Mutations in a minibinder against an Asgard leucine-rich repeat protein

The target was a leucine-rich repeat domain-containing protein from the Asgard group.

Target sequence: MVSEIFIRYVTTNGLEKTVRFNTDEKGINLDLRNIAQVDLLPLIWCENLETLCLRNNSITEIDLSPLEKCGQNLKSVRLGHNRLQEIDLEPLSSCPNLEEVSLIDNRLKRVDLTPLFHCPNLREIKIDDDVGLTADLLLRSVGSWPEVLIEQYHRILWKADPDS

Starting binder sequence: MSEAERMALLQQKAAELRELMKKHSFKDQDKVLKLLQEHFTALVEAGVTAEQTIPVFKEVVKEFEGRDPKLAKLVAEQLSNFEEGNN

Predicted structure:
Amino acid sequence: MVSEIFIRYVTTNGLEKTVRFNTDEKGINLDLRNIAQVDLLPLIWCENLETLCLRNNSITEIDLSPLEKCGQNLKSVRLGHNRLQEIDLEPLSSCPNLEEVSLIDNRLKRVDLTPLFHCPNLREIKIDDDVGLTADLLLRSVGSWPEVLIEQYHRILWKADPDS
Amino acid sequence: MSEAERMALLQQKAAELRELMKKHSFKDQDKVLKLLQEHFTALVEAGVTAEQTIPVFKEVVKEFEGRDPKLAKLVAEQLSNFEEGNN
């Protein structure tokens, strides 16, 4: 039985660090740790996780796929103030209780919002005004959206081909 | 930069942290984190270590534990994260 996990990260100065969390943690706070790269795979064991904070680091890419396994209670993902040029939000489609996503102050050009349509409790999305927002055209015709996505309707470019 | 100049910069940044904490509250947390990051960056670039910085900044945070305990807790948590990421 897994009772603790070790998250490994690399700082911008090339130092390899490890931080321990119990698997019953509701909050993981890795803000302001000078992170360039982080391995989130151990989070698959954190079934009670409600918040994930990685604000104000220097992360250029991040793999959220562990949230496919542990995101059932996840309410908040805070990735603001990093160096992300792209991000795949597909794992958040497995996070039905998600209330907040922050991607503010990154280097993003476009973000596909399609996965967030699976998050009915979503009440806040923080993405810079100059970031292009896309979503699958088929979702435009479904009967129910998270309220905050309705507020973003005017910004969404609806795509018929999800691979384009 | 000399050691005396680094210590003067550290004291200057501690005074700026005090003013930042007087001016803001817990509801301003994103702005506080951004300003903290700017302070840490300036100190690191000047060669001031986390070991030198943390005790000085913790004394400032203690001044606010009664006035704004949520903000003081937030800043203290970020100091711990900074120490772990830079030692």
């Amino acid at each position: 039985m897994v009772s603790e996990i070790f998250i490994r990260y690399v700082t911008t100065n090339g130092l390899e660090k490890t931080v321990r969390f119990n698997t019953d943690e509701k909050g993981i706070n890795l803000d302001l740790r000078n992170i360039a790269q982080v391995d989130l795979l151990p989070l698959i064991w954190c079934e009670n996780l409600e918040t994930l904070c990685l604000r104000n680091n220097s992360i250029t890419e991040i793999d959220l796929s562990p949230l496919e396994k542990c995101g059932q209670n996840l309410k908040s993902v805070r990735l603001g103030h990093n160096r992300l040029q792209e991000i795949d939000l597909e794992p958040l489609s497995s996070c039905p209780n998600l209330e907040e996503v922050s991607l503010i102050d990154n280097r993003l050009k476009r973000v596909d919002l399609t996965p967030l349509f699976h998050c009915p409790n979503l009440r806040e999305i923080k993405i810079d005004d100059d970031v292009g927002l896309t979503a699958d055209l088929l979702l435009r015709s479904v009967g129910s959206w998270p309220e905050v996505l309705i507020e973003q309707y005017h910004r969404i470019l609806w795509k018929a081909d999800p691979d384009s | 930069m000399s050691e005396a100049e680094r210590m003067a910069l550290l004291q200057q940044k501690a005074a700026e942290l005090r003013e930042l904490m007087k001016k803001h509250s817990f509801k301003d947390q994103d702005k506080v984190l951004k300003l903290l990051q700017e302070h840490f960056t300036a100190l690191v670039e000047a060669g001031v270590t986390a070991e030198q910085t943390i005790p000085v900044f913790k004394e400032v945070v203690k001044e606010f534990e009664g006035r704004d305990p949520k903000l003081a807790k937030l800043v203290a948590e970020q100091l711990s994260n900074f120490e772990e990421g830079n030692n």

All structures and effects on binding were computed by prediction, and none was measured.

The first trial made Gln37Met + Asn86Ser in the starting binder, and predicted affinity fell sharply. Gln37, on helix 2, had rested against the target's Leu32 and hydrogen-bonded to its Asn56, while the loop residue Asn86 had grazed the target's Asn34. The variant could not be placed reliably on the target, and neither mutation could be blamed alone.

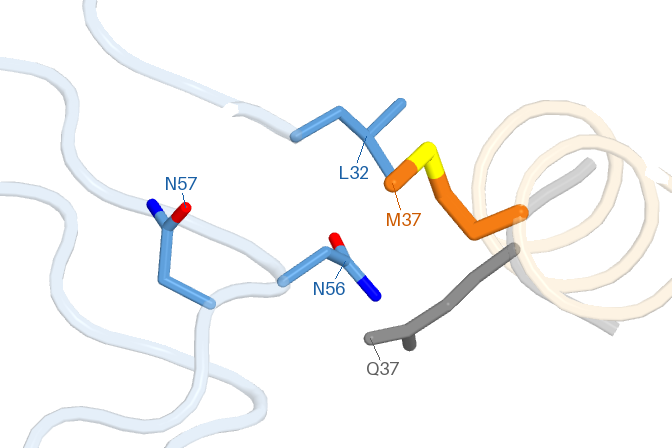
Gln37Met overlaid on the earlier pose, with the old side chain gray, the new one orange, and target residues Leu32, Asn56 and Asn57 blue. Each close-up shows one of several predicted models, with close polar atoms joined by dashes; the description keeps to bonds found in a majority of the models.

Leu33Tyr + Glu77His also lowered predicted affinity far below the start. Leu33 on helix 2 had lain against the target's Arg55, and Glu77 on helix 4 had hydrogen-bonded to its Asn29. The new rings may have been hard to accommodate, but there was no dependable pose in which to check.

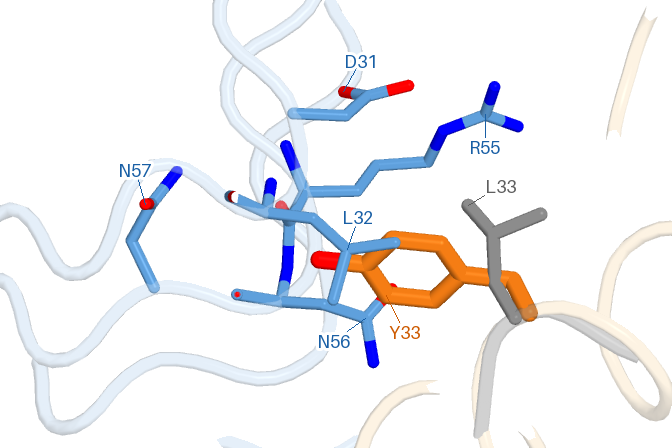
Leu33Tyr overlaid on the earlier pose, with target residues Asp31, Leu32, Arg55, Asn56 and Asn57.

With Gln78Asn + Asn86Ser, predicted affinity fell steeply, leaving the start as the running best. Gln78, on helix 4, had packed against the target's Asp31 and Leu32, and the variant's binding mode was uncertain. Asn86Ser was shared with the first trial, which made it a suspect without isolating its effect.

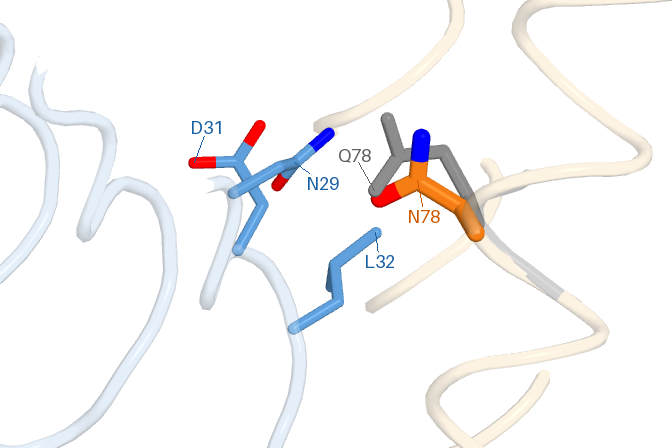
Gln78Asn overlaid on the earlier pose, with target residues Asn29, Asp31 and Leu32.

Gln78Ala raised predicted affinity greatly and became the running best. Alanine only brushed the target's Leu32, but further along helix 4, Asn81 gained a hydrogen bond to the backbone of target Asn29, and the Gly85 backbone gained one to target Asn34. Removing the long polar side chain probably let the helix settle more favorably against the target.

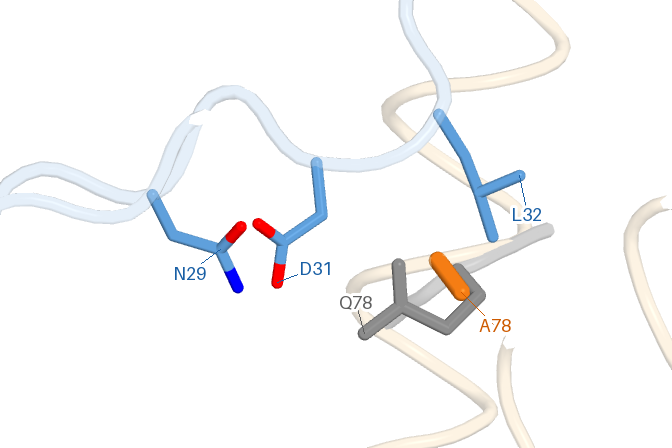
Gln78Ala beside the target's Asn29, Asp31 and Leu32.

On that background, Asp30Glu + Leu36Phe, both in helix 2, caused a large fall in predicted affinity. Asp30 had formed salt bridges with the target's Arg55 and Lys126, whereas the longer glutamate held only Arg55. Phe36 packed more fully against target Leu32 than leucine had, yet the newly gained helix 4 hydrogen bonds disappeared. Either the displaced charge or the added bulk could have been responsible.

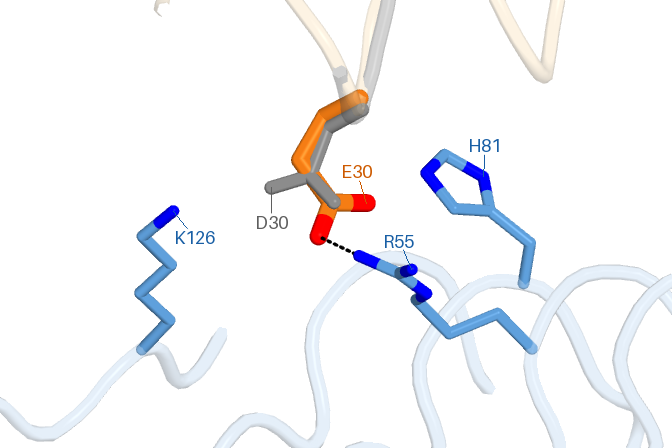
Asp30Glu with the target's Arg55, His81 and Lys126.

Leu74Val sent predicted affinity far down. Leu74, on helix 4, had made only glancing contact with the target's Arg55, and valine made no lasting contact. The hydrogen bonds that had come with Ala78 were lost, although salt bridges formed from binder Lys34 to target Asp105 and from binder Glu84 to target Arg33. A shorter, branched residue less suited to a helix may have altered how the binder sat.

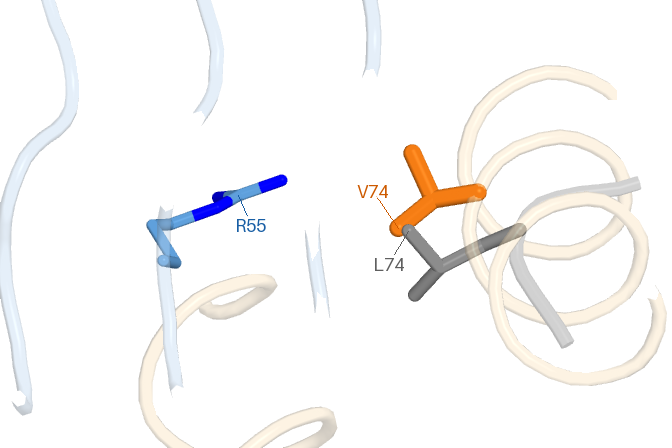
Leu74Val and the target's Arg55.

Gln29Glu left predicted affinity about the same and was not carried forward. This helix 2 position exchanged a hydrogen bond with the target's Arg55 for salt bridges with its Arg55 and Arg78. The acid matched the basic patch, but the cost of drawing charged groups out of water may have cancelled the benefit.

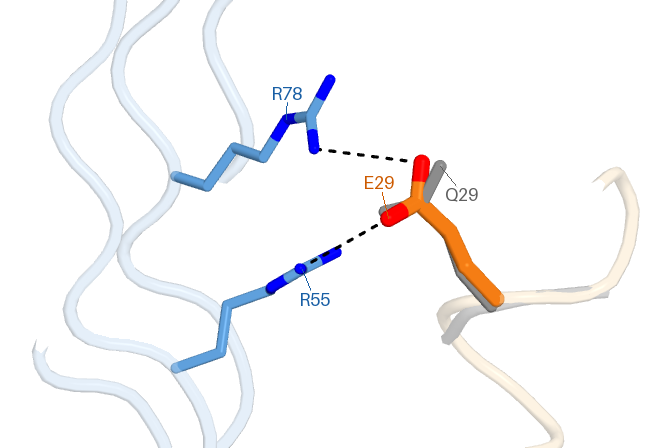
Gln29Glu with target residues Arg55 and Arg78.

After Gln29Asp + Gly85Gln, predicted affinity fell a long way. Asp29 paired with the target's Arg55 and Lys126. Gln85, at the end of helix 4, reached the target's Tyr9, Lys17 and Arg33 but gave up glycine's backbone bond to Asn34. Binder Asn81 lost part of its hold, and the backbone bond between binder Phe82 and target Leu32 broke. These losses may have outweighed the gains, though the trial did not separate the mutations.

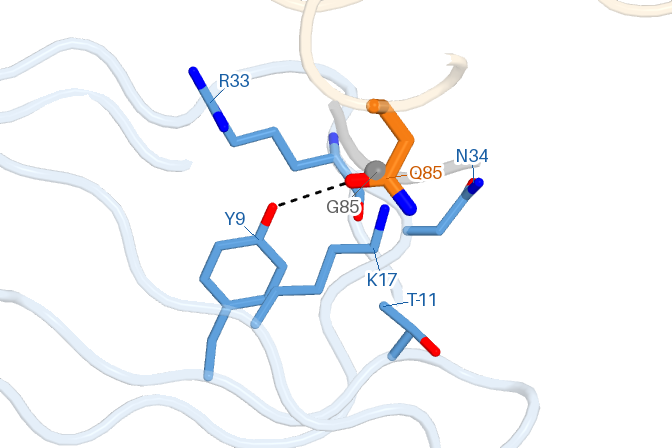
Gly85Gln among target residues Tyr9, Thr11, Lys17, Arg33 and Asn34.

Asp30Gln lowered predicted affinity drastically, and no trustworthy pose emerged. A neutral amide cannot reproduce aspartate's salt bridges to the target's Arg55 and Lys126. Together with the earlier glutamate variant, this suggested that the charge mattered here, and possibly the short reach too.

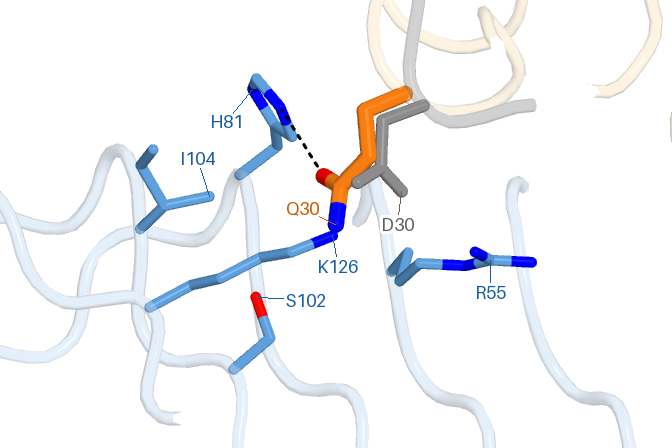
Asp30Gln with the target's Arg55, His81, Ser102, Ile104 and Lys126.

Leu33Tyr, now on its own, produced a steep fall in predicted affinity. Tyrosine lay against the same target residues as leucine: Asp31, Leu32 and Arg55. However, binder Gln29 lost its hydrogen bond to Arg55, and the helix 4 bonds gained with Ala78 went too. The larger ring seemed to fit locally at the expense of the surrounding interface.

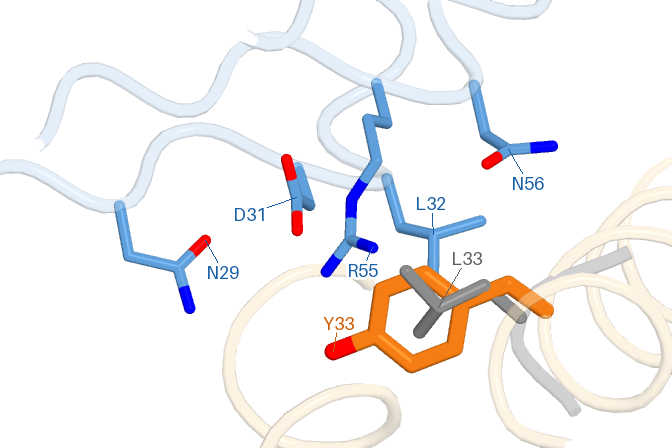
Leu33Tyr beside target residues Asn29, Asp31, Leu32, Arg55 and Asn56.

Predicted affinity also fell heavily with Leu33Ile. Isoleucine kept contact with the target's Leu32 and Arg55 but traded Asp31 for Asn56. Binder Gln37 and Phe82 lost their hydrogen bonds to the target backbone. Since isoleucine matches leucine in size and is similarly hydrophobic, the position appeared sensitive to shape.

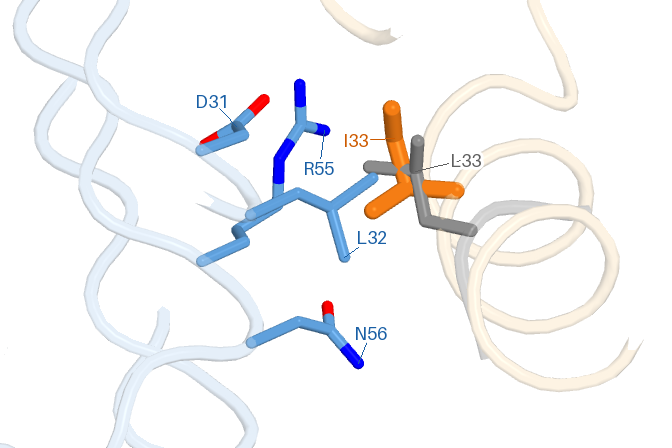
Leu33Ile beside target residues Asp31, Leu32, Arg55 and Asn56.

With Gln37His, predicted affinity rose, and the mutation joined Ala78 in the running best. Histidine still packed against the target's Leu32 and Asn56, without glutamine's hydrogen bonds to Asn56, and binder Leu33 parted from target Arg55. Those bonds were evidently dispensable in the model. A flat polar ring may suit this surface, but the contacts did not explain the gain.

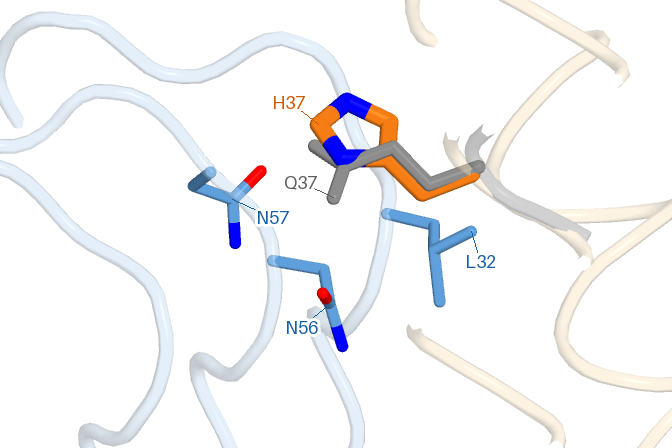
Gln37His with the target's Leu32, Asn56 and Asn57.

Phe40Thr + Ile54Ala raised predicted affinity again, and both were kept in the running best. Phe40 on helix 2 had leaned on the target's Leu32; threonine hardly reached it, and binder Leu36 packed there instead. Position 54, on helix 3, had no persistent target contact before or after. Trimming bulk may have improved the fit around Leu32, but neither mutation could be credited separately.

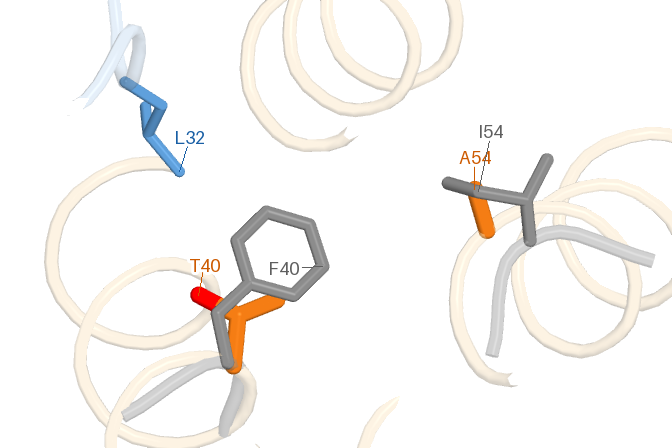
Phe40Thr + Ile54Ala and the target's Leu32.

Asn81Tyr brought a severe fall in predicted affinity. From helix 4, Asn81 had hydrogen-bonded to the target backbone at Asn29 and Asp31 and to Arg33, while nestling against Leu30, Asp31 and Arg33. The variant had no convincing placement. A small amide can both donate and accept hydrogen bonds at close quarters, an arrangement that tyrosine probably could not mimic.

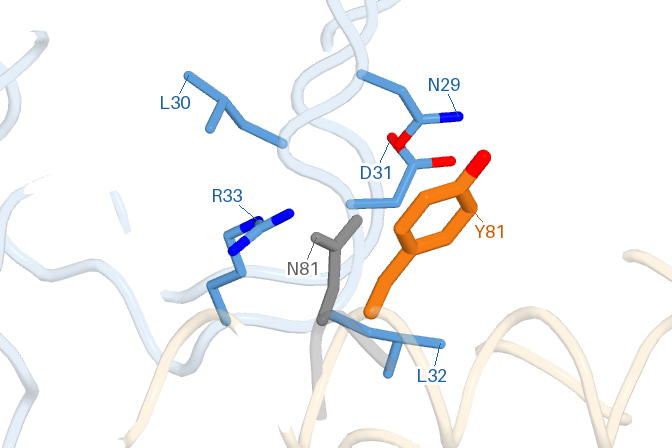
Asn81Tyr with the target segment from Asn29 to Arg33.

When Glu84Tyr was tried, predicted affinity fell sharply. This helix 4 position kept its backbone bond to the target's Lys17 and its packing against Arg33, and the tyrosine added packing with Lys17 and a bond to the target's Thr18 backbone. Meanwhile, binder Gly85 and Asn87 lost their backbone bonds to the target, and Asn81 left target Leu30. Accommodating the ring may have displaced the end of the helix.

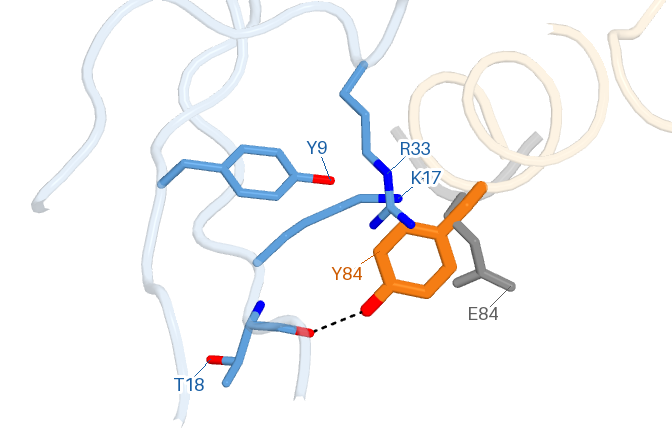
Glu84Tyr among target residues Tyr9, Lys17, Thr18 and Arg33.

Glu77Asp made no appreciable difference to predicted affinity, so the running best kept glutamate. The shorter acid lost the hydrogen bond to the target's Asn29 and merely skimmed that residue, suggesting that this bond contributed little.

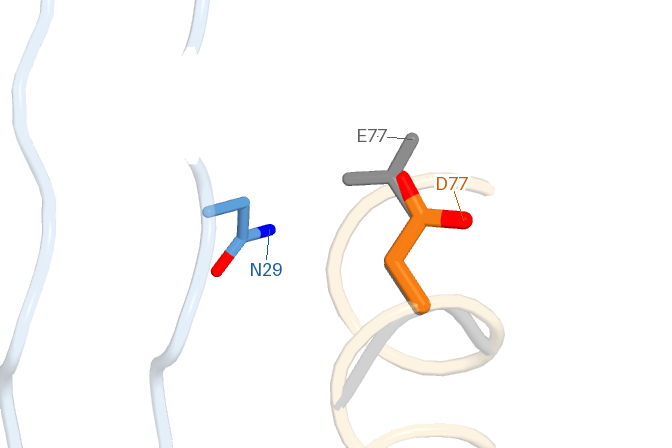
Glu77Asp and the target's Asn29.

Gly85Gln, this time alone, lowered predicted affinity greatly. Gln85 again hydrogen-bonded to the target's Tyr9 and Lys17, and it packed against Lys17, Arg33 and Asn34, but glycine's backbone bond to Asn34 was gone. Binder Asn81 also lost its packing with target Leu30 and Asp31, and binder Glu84 its backbone bond to Lys17. Despite new salt bridges elsewhere, the added side chain appeared to unsettle helix 4, as in the earlier pairing.

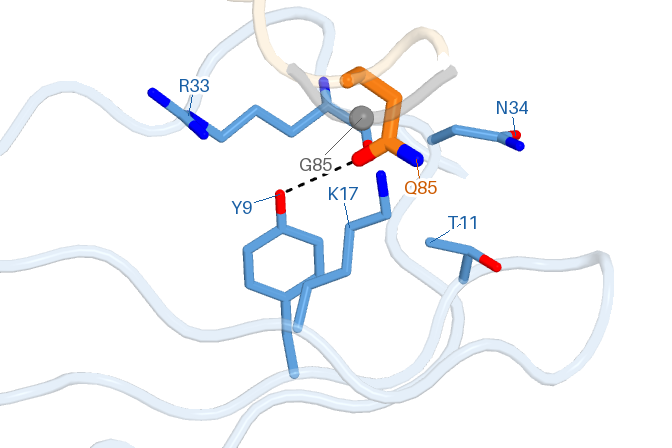
Gly85Gln with the target's Tyr9, Thr11, Lys17, Arg33 and Asn34.

Gln29Met led to a large fall in predicted affinity. Methionine lay against the target's Arg78 in place of glutamine's hydrogen bond to Arg55. Binder Leu33 and Leu36 both came away from target Leu32, and Asn81 from target Leu30. Given that glutamate had been tolerated, this basic patch probably preferred a polar partner.

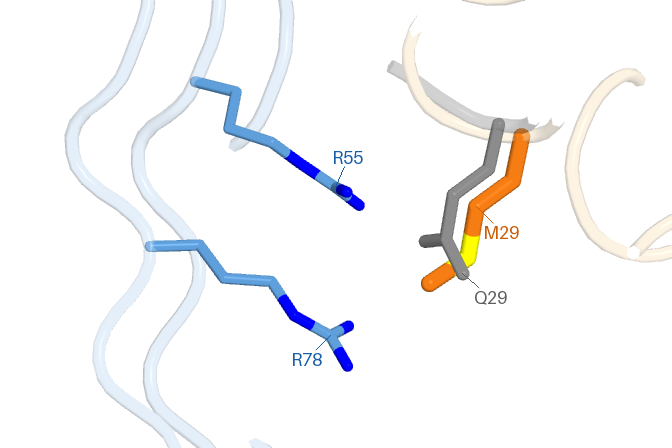
Gln29Met with target residues Arg55 and Arg78.

The best design overall carried Gln37His + Phe40Thr + Ile54Ala + Gln78Ala. Its predicted affinity was far above that of the start, and its interface was modelled with confidence.

Final binder sequence: MSEAERMALLQQKAAELRELMKKHSFKDQDKVLKLLHEHTTALVEAGVTAEQTAPVFKEVVKEFEGRDPKLAKLVAEALSNFEEGNN

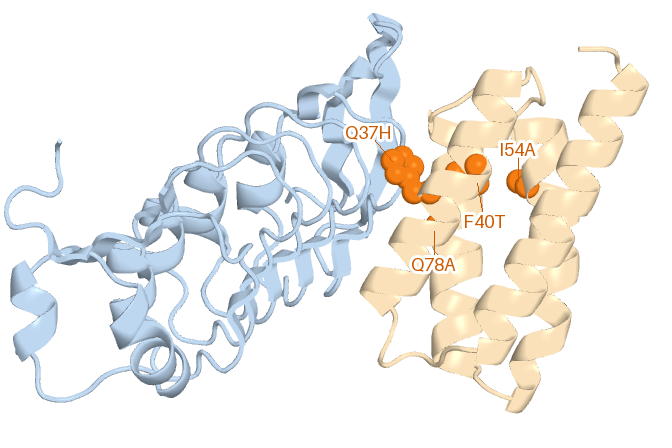
The whole final complex, with the target pale blue, the binder pale orange, and side chains that differ from the start as orange spheres.

Taken together, the predictions favored a binder whose helices 2 and 4 fitted closely around the target loop from Leu30 to Asn34. On helix 4, that meant a small alanine at 78, a compact hydrogen-bonding asparagine at 81 and glycine at 85, with the backbone at 82, 84 and 85 bonding to the target. Leucine was preferred to valine at 74 and glutamate to tyrosine at 84, while either acid served at 77.

On helix 2, the predictions favored leucines at 33 and 36 and histidine at 37 around the target's Leu32, with threonine at 40 favored jointly with alanine at 54 on helix 3. The target's basic patch was best met by aspartate at 30, bridging Arg55 and Lys126, and by glutamine or glutamate at 29. They disfavored removing the charge at 30, a hydrophobic residue at 29, an aromatic or beta-branched one at 33, and added bulk at 81, 84 or 85. New side-chain contacts generally did not help predicted affinity when they came at the cost of the backbone hydrogen bonds along helix 4.